Fitting a helical minibinder to an acidic site on a DNA topoisomerase

A surface crowded with carboxylates poses a chemical problem: these groups are well solvated, and a binder must repay the cost of displacing their water. The site considered here, on a DNA topoisomerase (ATP-hydrolyzing) from Cytophagales, combines acidic helices with loops that expose leucine, valine and tyrosine. All structures and outcomes described below are computed predictions, plausible but untested by experiment.

The target sequence, possibly a single domain of the enzyme, is: MDFEKLDVELSKIVQLRIKLSEITYADPNYDDIEEELHDLEDDLNEEFGDELEGKLEDIYATLVSDNDVLLPSAYLANKYVPMLPDARGVITYDVQGREGVPIESEQFDGQDVRIVLVPNPTRFVMVINGKSLKDLWRSR

The starting design, a 63-residue minibinder, is: MTREERRKELTRAKRQIHRTVKAYVRGKISEAELRAFEAGLSTAAKLMFAIPLDIYLERKAAQ

Co-folded model of the target and the binder:
């Protein structure tokens, strides 16, 4: 898998998701921006789906979850909290609250456990009770 | 079902879900029509339905 291309494509997707979160349905550009976003997400799922879905299968096996793996784009957050840029100006994000895909596992009975896809680097992050806990997989 | 066949099915469901939920929040379909659509989804697609519904409702409430 070309992880550099994955990181670039995911960053484009997240930037559009942030842009959509900043406008209303009354914005005359909303549907066009959303259609571009859907096209990019479909491309991500098609090009990188085999690898990303495989990583999710491994994660679910480790967490002893019998939930179905979804499309990688389903794990994207609605809200990304930008962190300070690094020396090259690259921004990554924290995720808080009820973001991502919920999972059911006896290991975490009684807790709200979710998986979120986060860019820069592309990674799956475990979110427990609304707080990012750890990276479950990283592209780099 | 192969991974590719499943991916294509879920991609179609994803597009239908977003279209349907957006139509609901824009007042073009009723809650009864929305719930009938949801009832016809597979288990995986129902998880994808709930997340977009929350997002669109949150955005509607913010405007």
């Amino acid at each position: 898998m070309d992880f550099e291309k994955l990181d670039v494509e995911l960053s484009k997707i997240v930037q559009l998701r942030i842009k959509l979160s900043e406008i209303t349905y009354a914005d005359p550009n909303y549907d066009d921006i959303e259609e571009e976003l859907h096209d990019l997400e479909d491309d991500l799922n098609e090009e990188f789906g085999d690898e990303l879905e495989g990583k999710l299968e491994d994660i679910y096996a480790t967490l002893v979850s019998d939930n179905d793996v979804l499309l990688p784009s389903a794990y994207l957050a609605n809200k990304y909290v930008p962190m300070l840029p690094d020396a090259r100006g690259v921004i990554t994000y924290d995720v808080q609250g009820r973001e991502g895909v919920p999972i059911e596992s006896e290991q975490f009975d009684g807790q709200d456990v979710r998986i979120v896809l986060v860019p820069n680097p592309t990674r799956f992050v475990m979110v427990i009770n609304g707080k990012s806990l750890k990276d479950l997989w990283r592209s780099r | 079902m192969t991974r590719e066949e499943r991916r294509k099915e879920l991609t179609r469901a994803k597009r239908q879900i977003h279209r349907t939920v957006k139509a609901y929040v824009r007042g073009k379909i009723s809650e009864a029509e929305l719930r009938a659509f949801e009832a016809g989804l597979s288990t995986a697609a129902k998880l994808m339905f709930a997340i977009p519904l929350d997002i669109y409702l949150e955005r509607k409430a913010a405007q």

The binder meets the target mainly through its first and third helices. Each round is compared with the reference, the best design so far, which at first is the starting design. All replacements are in the binder.

Round 1 tests R3E+R7E+K22E+E58D. Binder R3 and R7 form salt bridges among target D50, E53 and E57, binder K22 pairs with target D31 and E34, and binder E58 grazes target N78. Computed binding goes down sharply, and no reliable binding geometry emerges. Three charge reversals facing carboxylates probably turn attraction into repulsion.

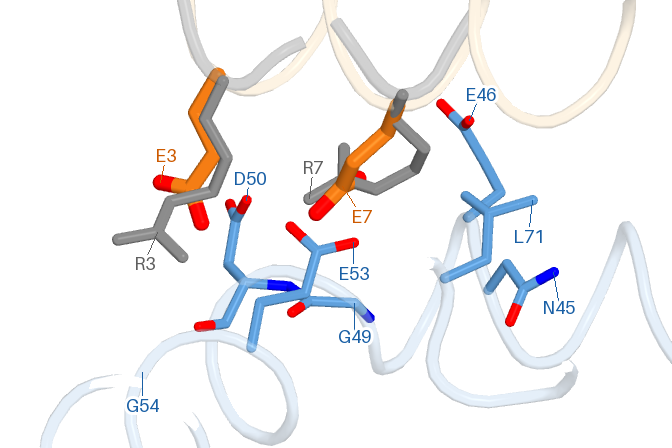
R7E and R3E overlaid on the earlier design's pose near target D50 and E53, with old side chains gray, new ones orange and target residues blue. Here and below, any dashes link polar atoms that lie close in one sampled model; the description keeps to bonds found in a majority of the models.

Round 2 makes R3P+R26A+L47F+K60R. The two original arginines pair with target E53 and E57 and with target D31, respectively, while the leucine rests on target L70 and the lysine brushes target Y25. The set is computed to be highly unfavorable, leaving the binder's placement uncertain. Lost salt bridges or an oversized ring could be responsible.

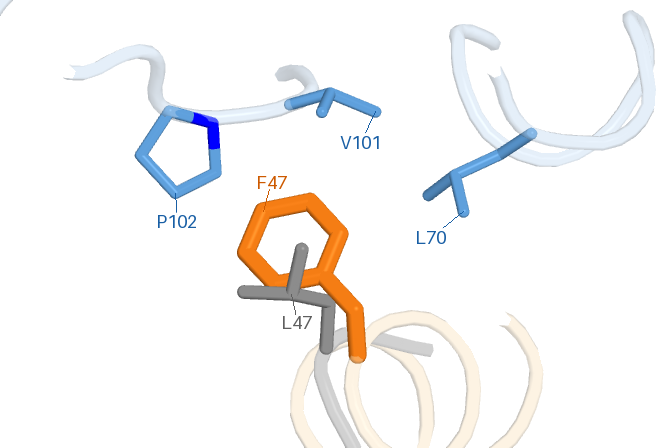
L47F beside target L70, V101 and P102.

Round 3 introduces P52A, at a position in helix 3 with no lasting target contact. This replacement is predicted to improve binding, and it enters the reference. The alanine has no lasting contact either, but binder R26 gains a hydrogen bond to the backbone of target Y25 and binder I51 reaches target P102, while some packing on target A74 and E34 is lost. Proline cannot donate a helical hydrogen bond, so alanine may act indirectly by making the helix more regular.

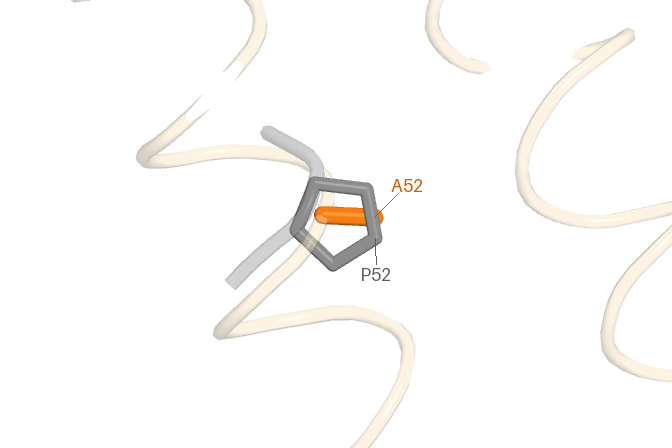
P52A, with no target residue near enough to be drawn.

Round 4 combines R6Y+L10V+R15M+A44D. In that order, the old residues hydrogen-bond to the backbone of target V69, touch target L71, pair with target E35, D39 and D42, and sit against target D68. Predicted binding is much weaker, with no dependable model of the complex. Removing two positive charges and placing an aspartate beside another aspartate are plausible causes.

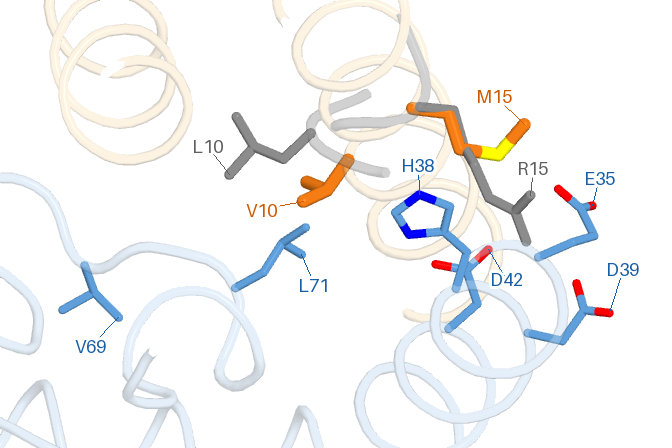
R15M and L10V overlaid on the earlier design's pose near target E35, D39, D42 and L71.

Round 5 tries R3W+V25I+M48F+Q63R. Binder R3 pairs with target E57, binder V25 and Q63 touch target Y25, and binder M48 lies across target L70 and L71. The variant comes out far behind in the prediction and cannot be placed with confidence. The lost salt bridge and the added bulk are both suspects.

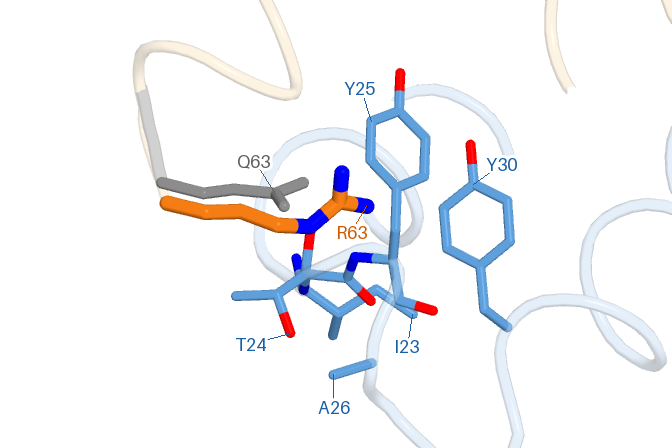
Q63R overlaid on the earlier design's pose near target T24, Y25 and Y30.

Round 6 applies K22R+V25E+M48F+K60L. Binder K22 bridges target D31 and E34, binder V25 and K60 contact target Y25, and binder M48 covers target L70 and L71. These replacements are predicted to impair binding severely, and the new contacts are uncertain. The glutamate may be repelled by nearby acids, or phenylalanine may fit the leucines poorly.

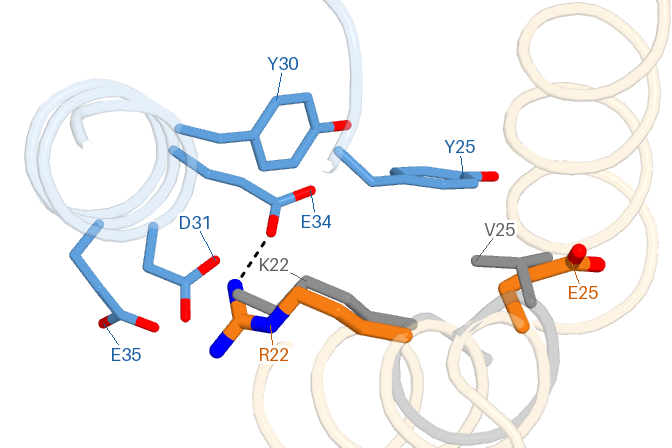
K22R and V25E near target Y25, D31 and E34.

Round 7 tests K14Y+K46R+M48Y+E58R. Binder K14 pairs with target E41 and D42, binder K46 has no steady partner, and binder M48 touches the target's leucine pair. Binder E58 pairs with target K79 but lies near the like charge of target E99.

Computed binding goes down. Binder Y14 touches target H38 without the lysine's salt bridges, binder Y48 contacts target L70, L71 and A74, and binder R58 pairs with target E99. Losing the partner for target E41 and D42 may outweigh these gains, although the larger residue at position 48 could also carry a cost.

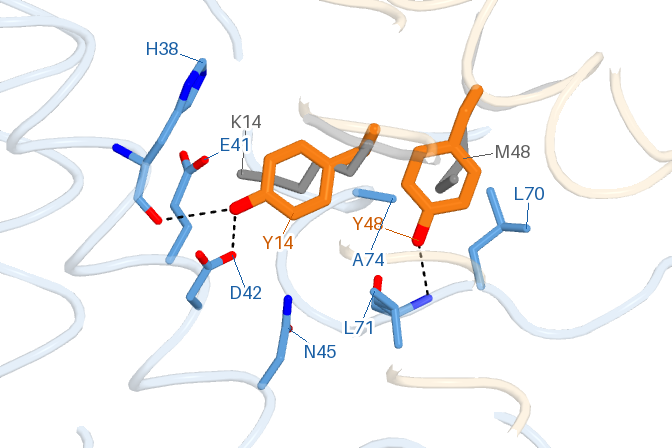
K14Y and M48Y with target H38, E41, D42, L70 and L71.

Round 8 makes K14Y+H18R+L57E+E58R. Binder K14 and E58 begin with the same partners as before, binder H18 leans on target H38, and binder L57 makes no persistent contact. The variant comes out ahead in the prediction and becomes the reference, adding all four replacements to P52A.

Binder R18 now pairs with target E41 and D42 while still touching target H38, and binder Y14 settles against target L71 and S73. Binder R58 pairs with target E99 and hydrogen-bonds to the backbone of target R98, despite that residue's positive charge. Binder E57 has no steady partner. Comparison with round 7 suggests that the arginine at position 18 takes over the lysine's job from one helical turn away, though no single replacement is isolated.

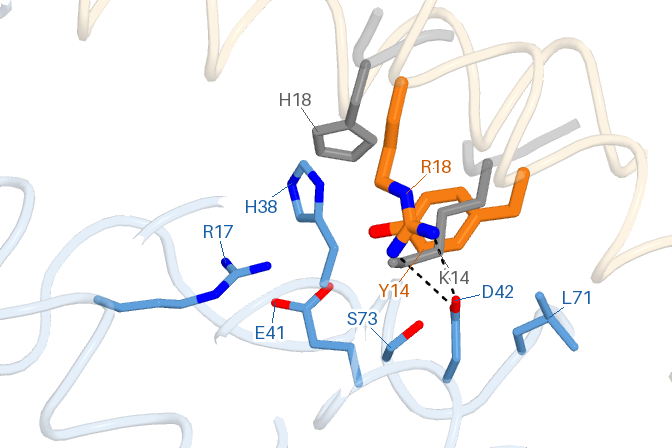
K14Y and H18R with target H38, E41, D42, L71 and S73.

Round 9 introduces R12E+R18Q+A36E+T43P. Binder R18 holds target E41 and D42, binder T43 skims target D68, and the other two lack steady contacts. Predicted binding is weaker. The glutamine hydrogen-bonds to target H38 but cannot replace the salt bridges. That loss, together with a more negative binder, probably explains the result.

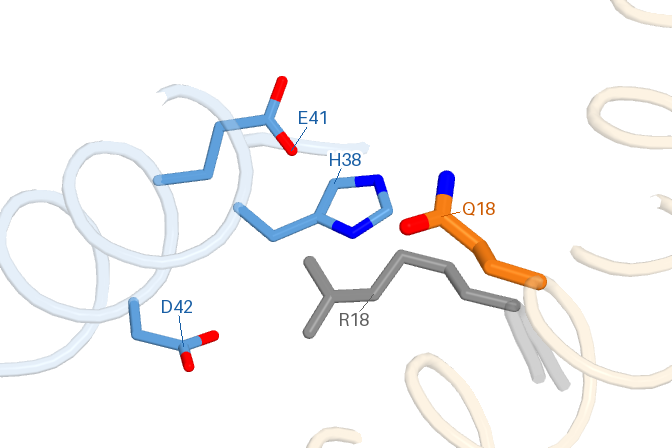
R18Q near target H38, E41 and D42.

Round 10 examines M48Q alone, where the methionine nestles against target L70, L71 and A74. The replacement is computed to be unfavorable. Glutamine still touches both leucines and adds a hydrogen bond to the backbone of target L71, but no longer reaches target A74. The new bond apparently does not repay the cost of putting a polar amide on a nonpolar patch.

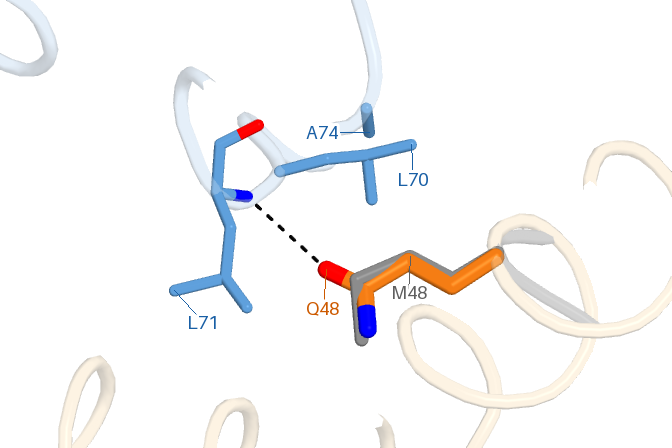
M48Q against target L70, L71 and A74.

Round 11 combines R18Y+V25I+T43P+I51V. The arginine pairs with target E41 and D42, the valine has no steady contact, the threonine grazes target D68, and the isoleucine covers target V101 and P102. Computed binding drops steeply. Binder I25 reaches target Y25, but binder Y18 keeps only target H38 and binder V51 only target V101. Losses of charge pairing and nonpolar contact may add together.

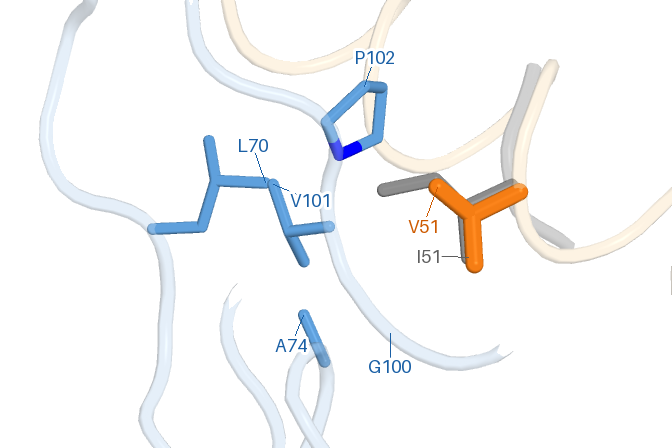
I51V near target G100, V101 and P102.

Round 12 tries R18N+R26I+D54Y+R58D. The old residues all form salt bridges, respectively with the target's E41 and D42 pair, D31, R98 and E99. The set is predicted to impair binding. Binder N18, I26 and Y54 still touch the target but lose those bridges, and binder D58 pairs with target K79 while sitting near target E99. Packing alone seems a poor substitute for complementary charge here.

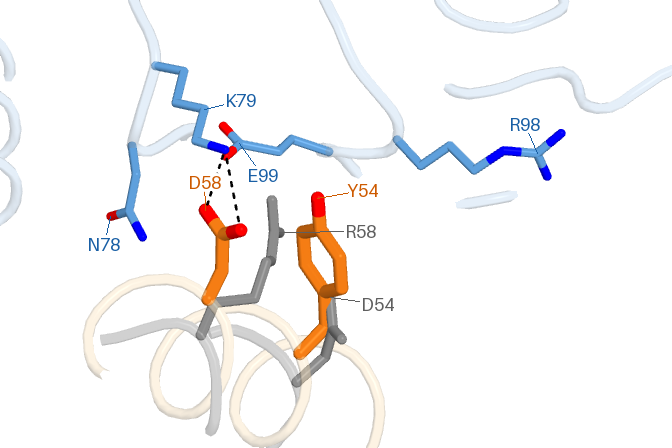
R58D and D54Y near target K79, R98 and E99.

Round 13 examines R7H alone. The arginine lies along target G49 and D50 and pairs with target E53. Predicted binding is far weaker, and no trustworthy arrangement of the complex remains. Histidine is shorter and mostly neutral, so this position probably needs arginine's reach, its charge or both, a reading consistent with round 1.

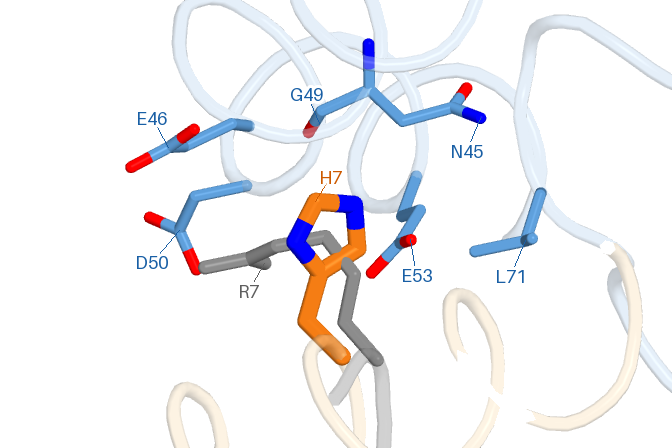
R7H overlaid on the earlier design's pose near target G49, D50 and E53.

Round 14 applies Y14F+M48Y+I51T+R58N. The tyrosine touches target L71 and S73, the methionine target L70, L71 and A74, the isoleucine target V101 and P102, and the arginine target R98 and E99. The combination is computed to be strongly unfavorable. Binder F14 contacts target L71 and A74, but binder Y48 retains only target A74, and binder T51 and N58 scarcely reach the surface. Much of helix 3's hold appears to be lost.

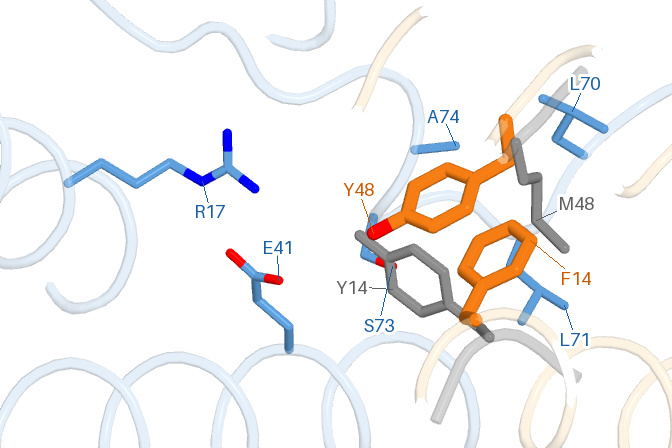
Y14F and M48Y with target L70, L71, S73 and A74.

Round 15 tests R18N+R19A+M48Q+R58E. Binder R18 pairs with target E41 and D42, binder R58 pairs with target E99, binder M48 covers the leucine patch, and binder R19 has no steady partner. The variant falls far behind in the prediction. Binder N18 keeps only target H38, binder Q48 trades packing on target L71 for a backbone hydrogen bond, and binder E58 bonds to target N78 but faces target E99. The loss of positive charge probably compounds the cost already seen for M48Q.

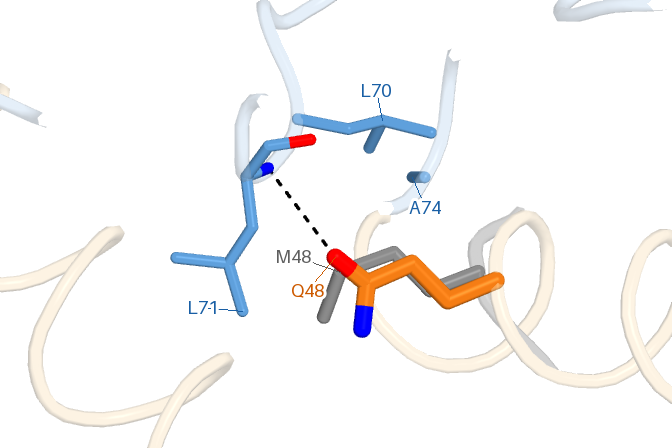
M48Q beside target L70, L71 and A74.

Round 16 makes L10A+R26S+M48A+R59A. The leucine and methionine share target L71, binder R26 contacts target Y25 and D31, and binder R59 engages target E34 and N78. Computed binding goes down by a wide margin. Binder A10 still touches target L71, but the other new residues make little or no contact, presumably because they are too short.

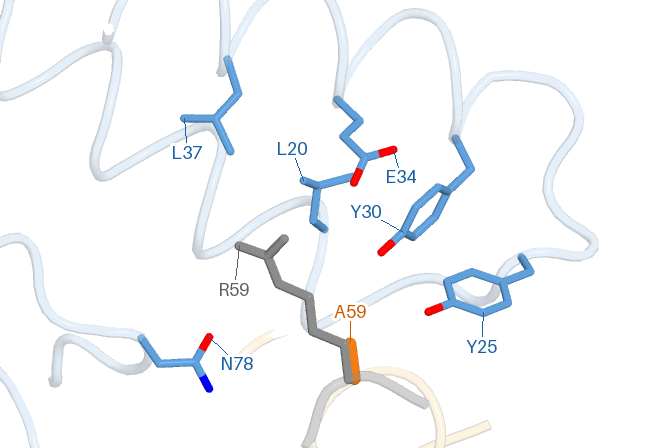
R59A near target Y25, Y30, E34 and N78.

Round 17 examines L10V alone, where the leucine rests on target L71. The variant comes out behind in the prediction. Valine touches the same residue, while binder R7 loses its packing against target E53. The contacts explain little, but valine's shorter reach and lower helix propensity may both matter.

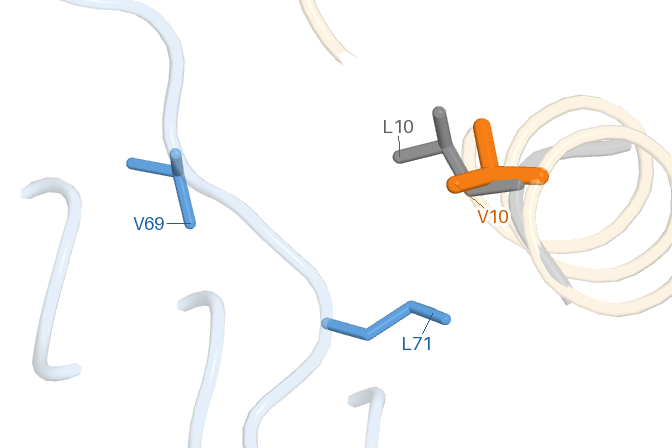
L10V near target V69 and L71.

The best design overall is the reference from round 8, which carries K14Y+H18R+P52A+L57E+E58R. Its predicted binding is much stronger than that of the starting design, and its interface is modelled with confidence.

Its sequence is: MTREERRKELTRAYRQIRRTVKAYVRGKISEAELRAFEAGLSTAAKLMFAIALDIYERRKAAQ

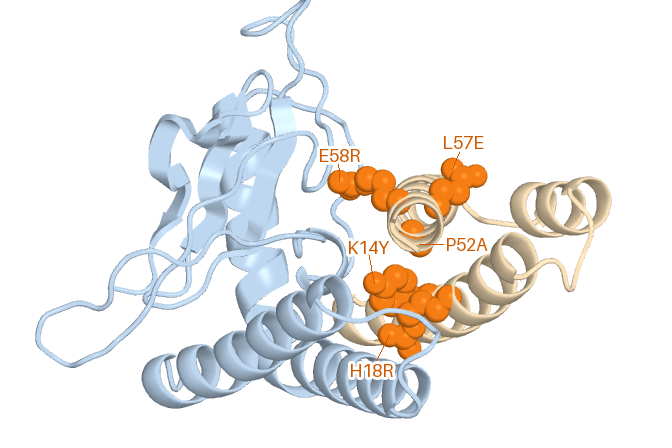
The whole final complex, with the target pale blue, the binder pale orange and side chains that differ from the start as orange spheres.

The predictions favor long, positively charged side chains facing this target's acids. Binder R7, opposite target E53, has the most direct support. Evidence from combined replacements also favors binder R18 against target E41 and D42, and binder R58 against target E99. Binder R3, R15, K22, R26 and R59 complete the modelled network of salt bridges to the acidic helices.

Among these charges, the predictions favor well-fitted nonpolar side chains: leucine at binder position 10 on target L71, methionine at position 48 across target L70, L71 and A74 and, less certainly, isoleucine at position 51 on target V101 and P102. Tyrosine at position 14 appears acceptable when position 18 supplies the positive charge, and alanine is preferred to proline at position 52. The changes to avoid, on this computed evidence, are neutralizing or reversing charges so that target acids go unpaired, shortening the nonpolar side chains, and placing a polar amide on the leucine patch.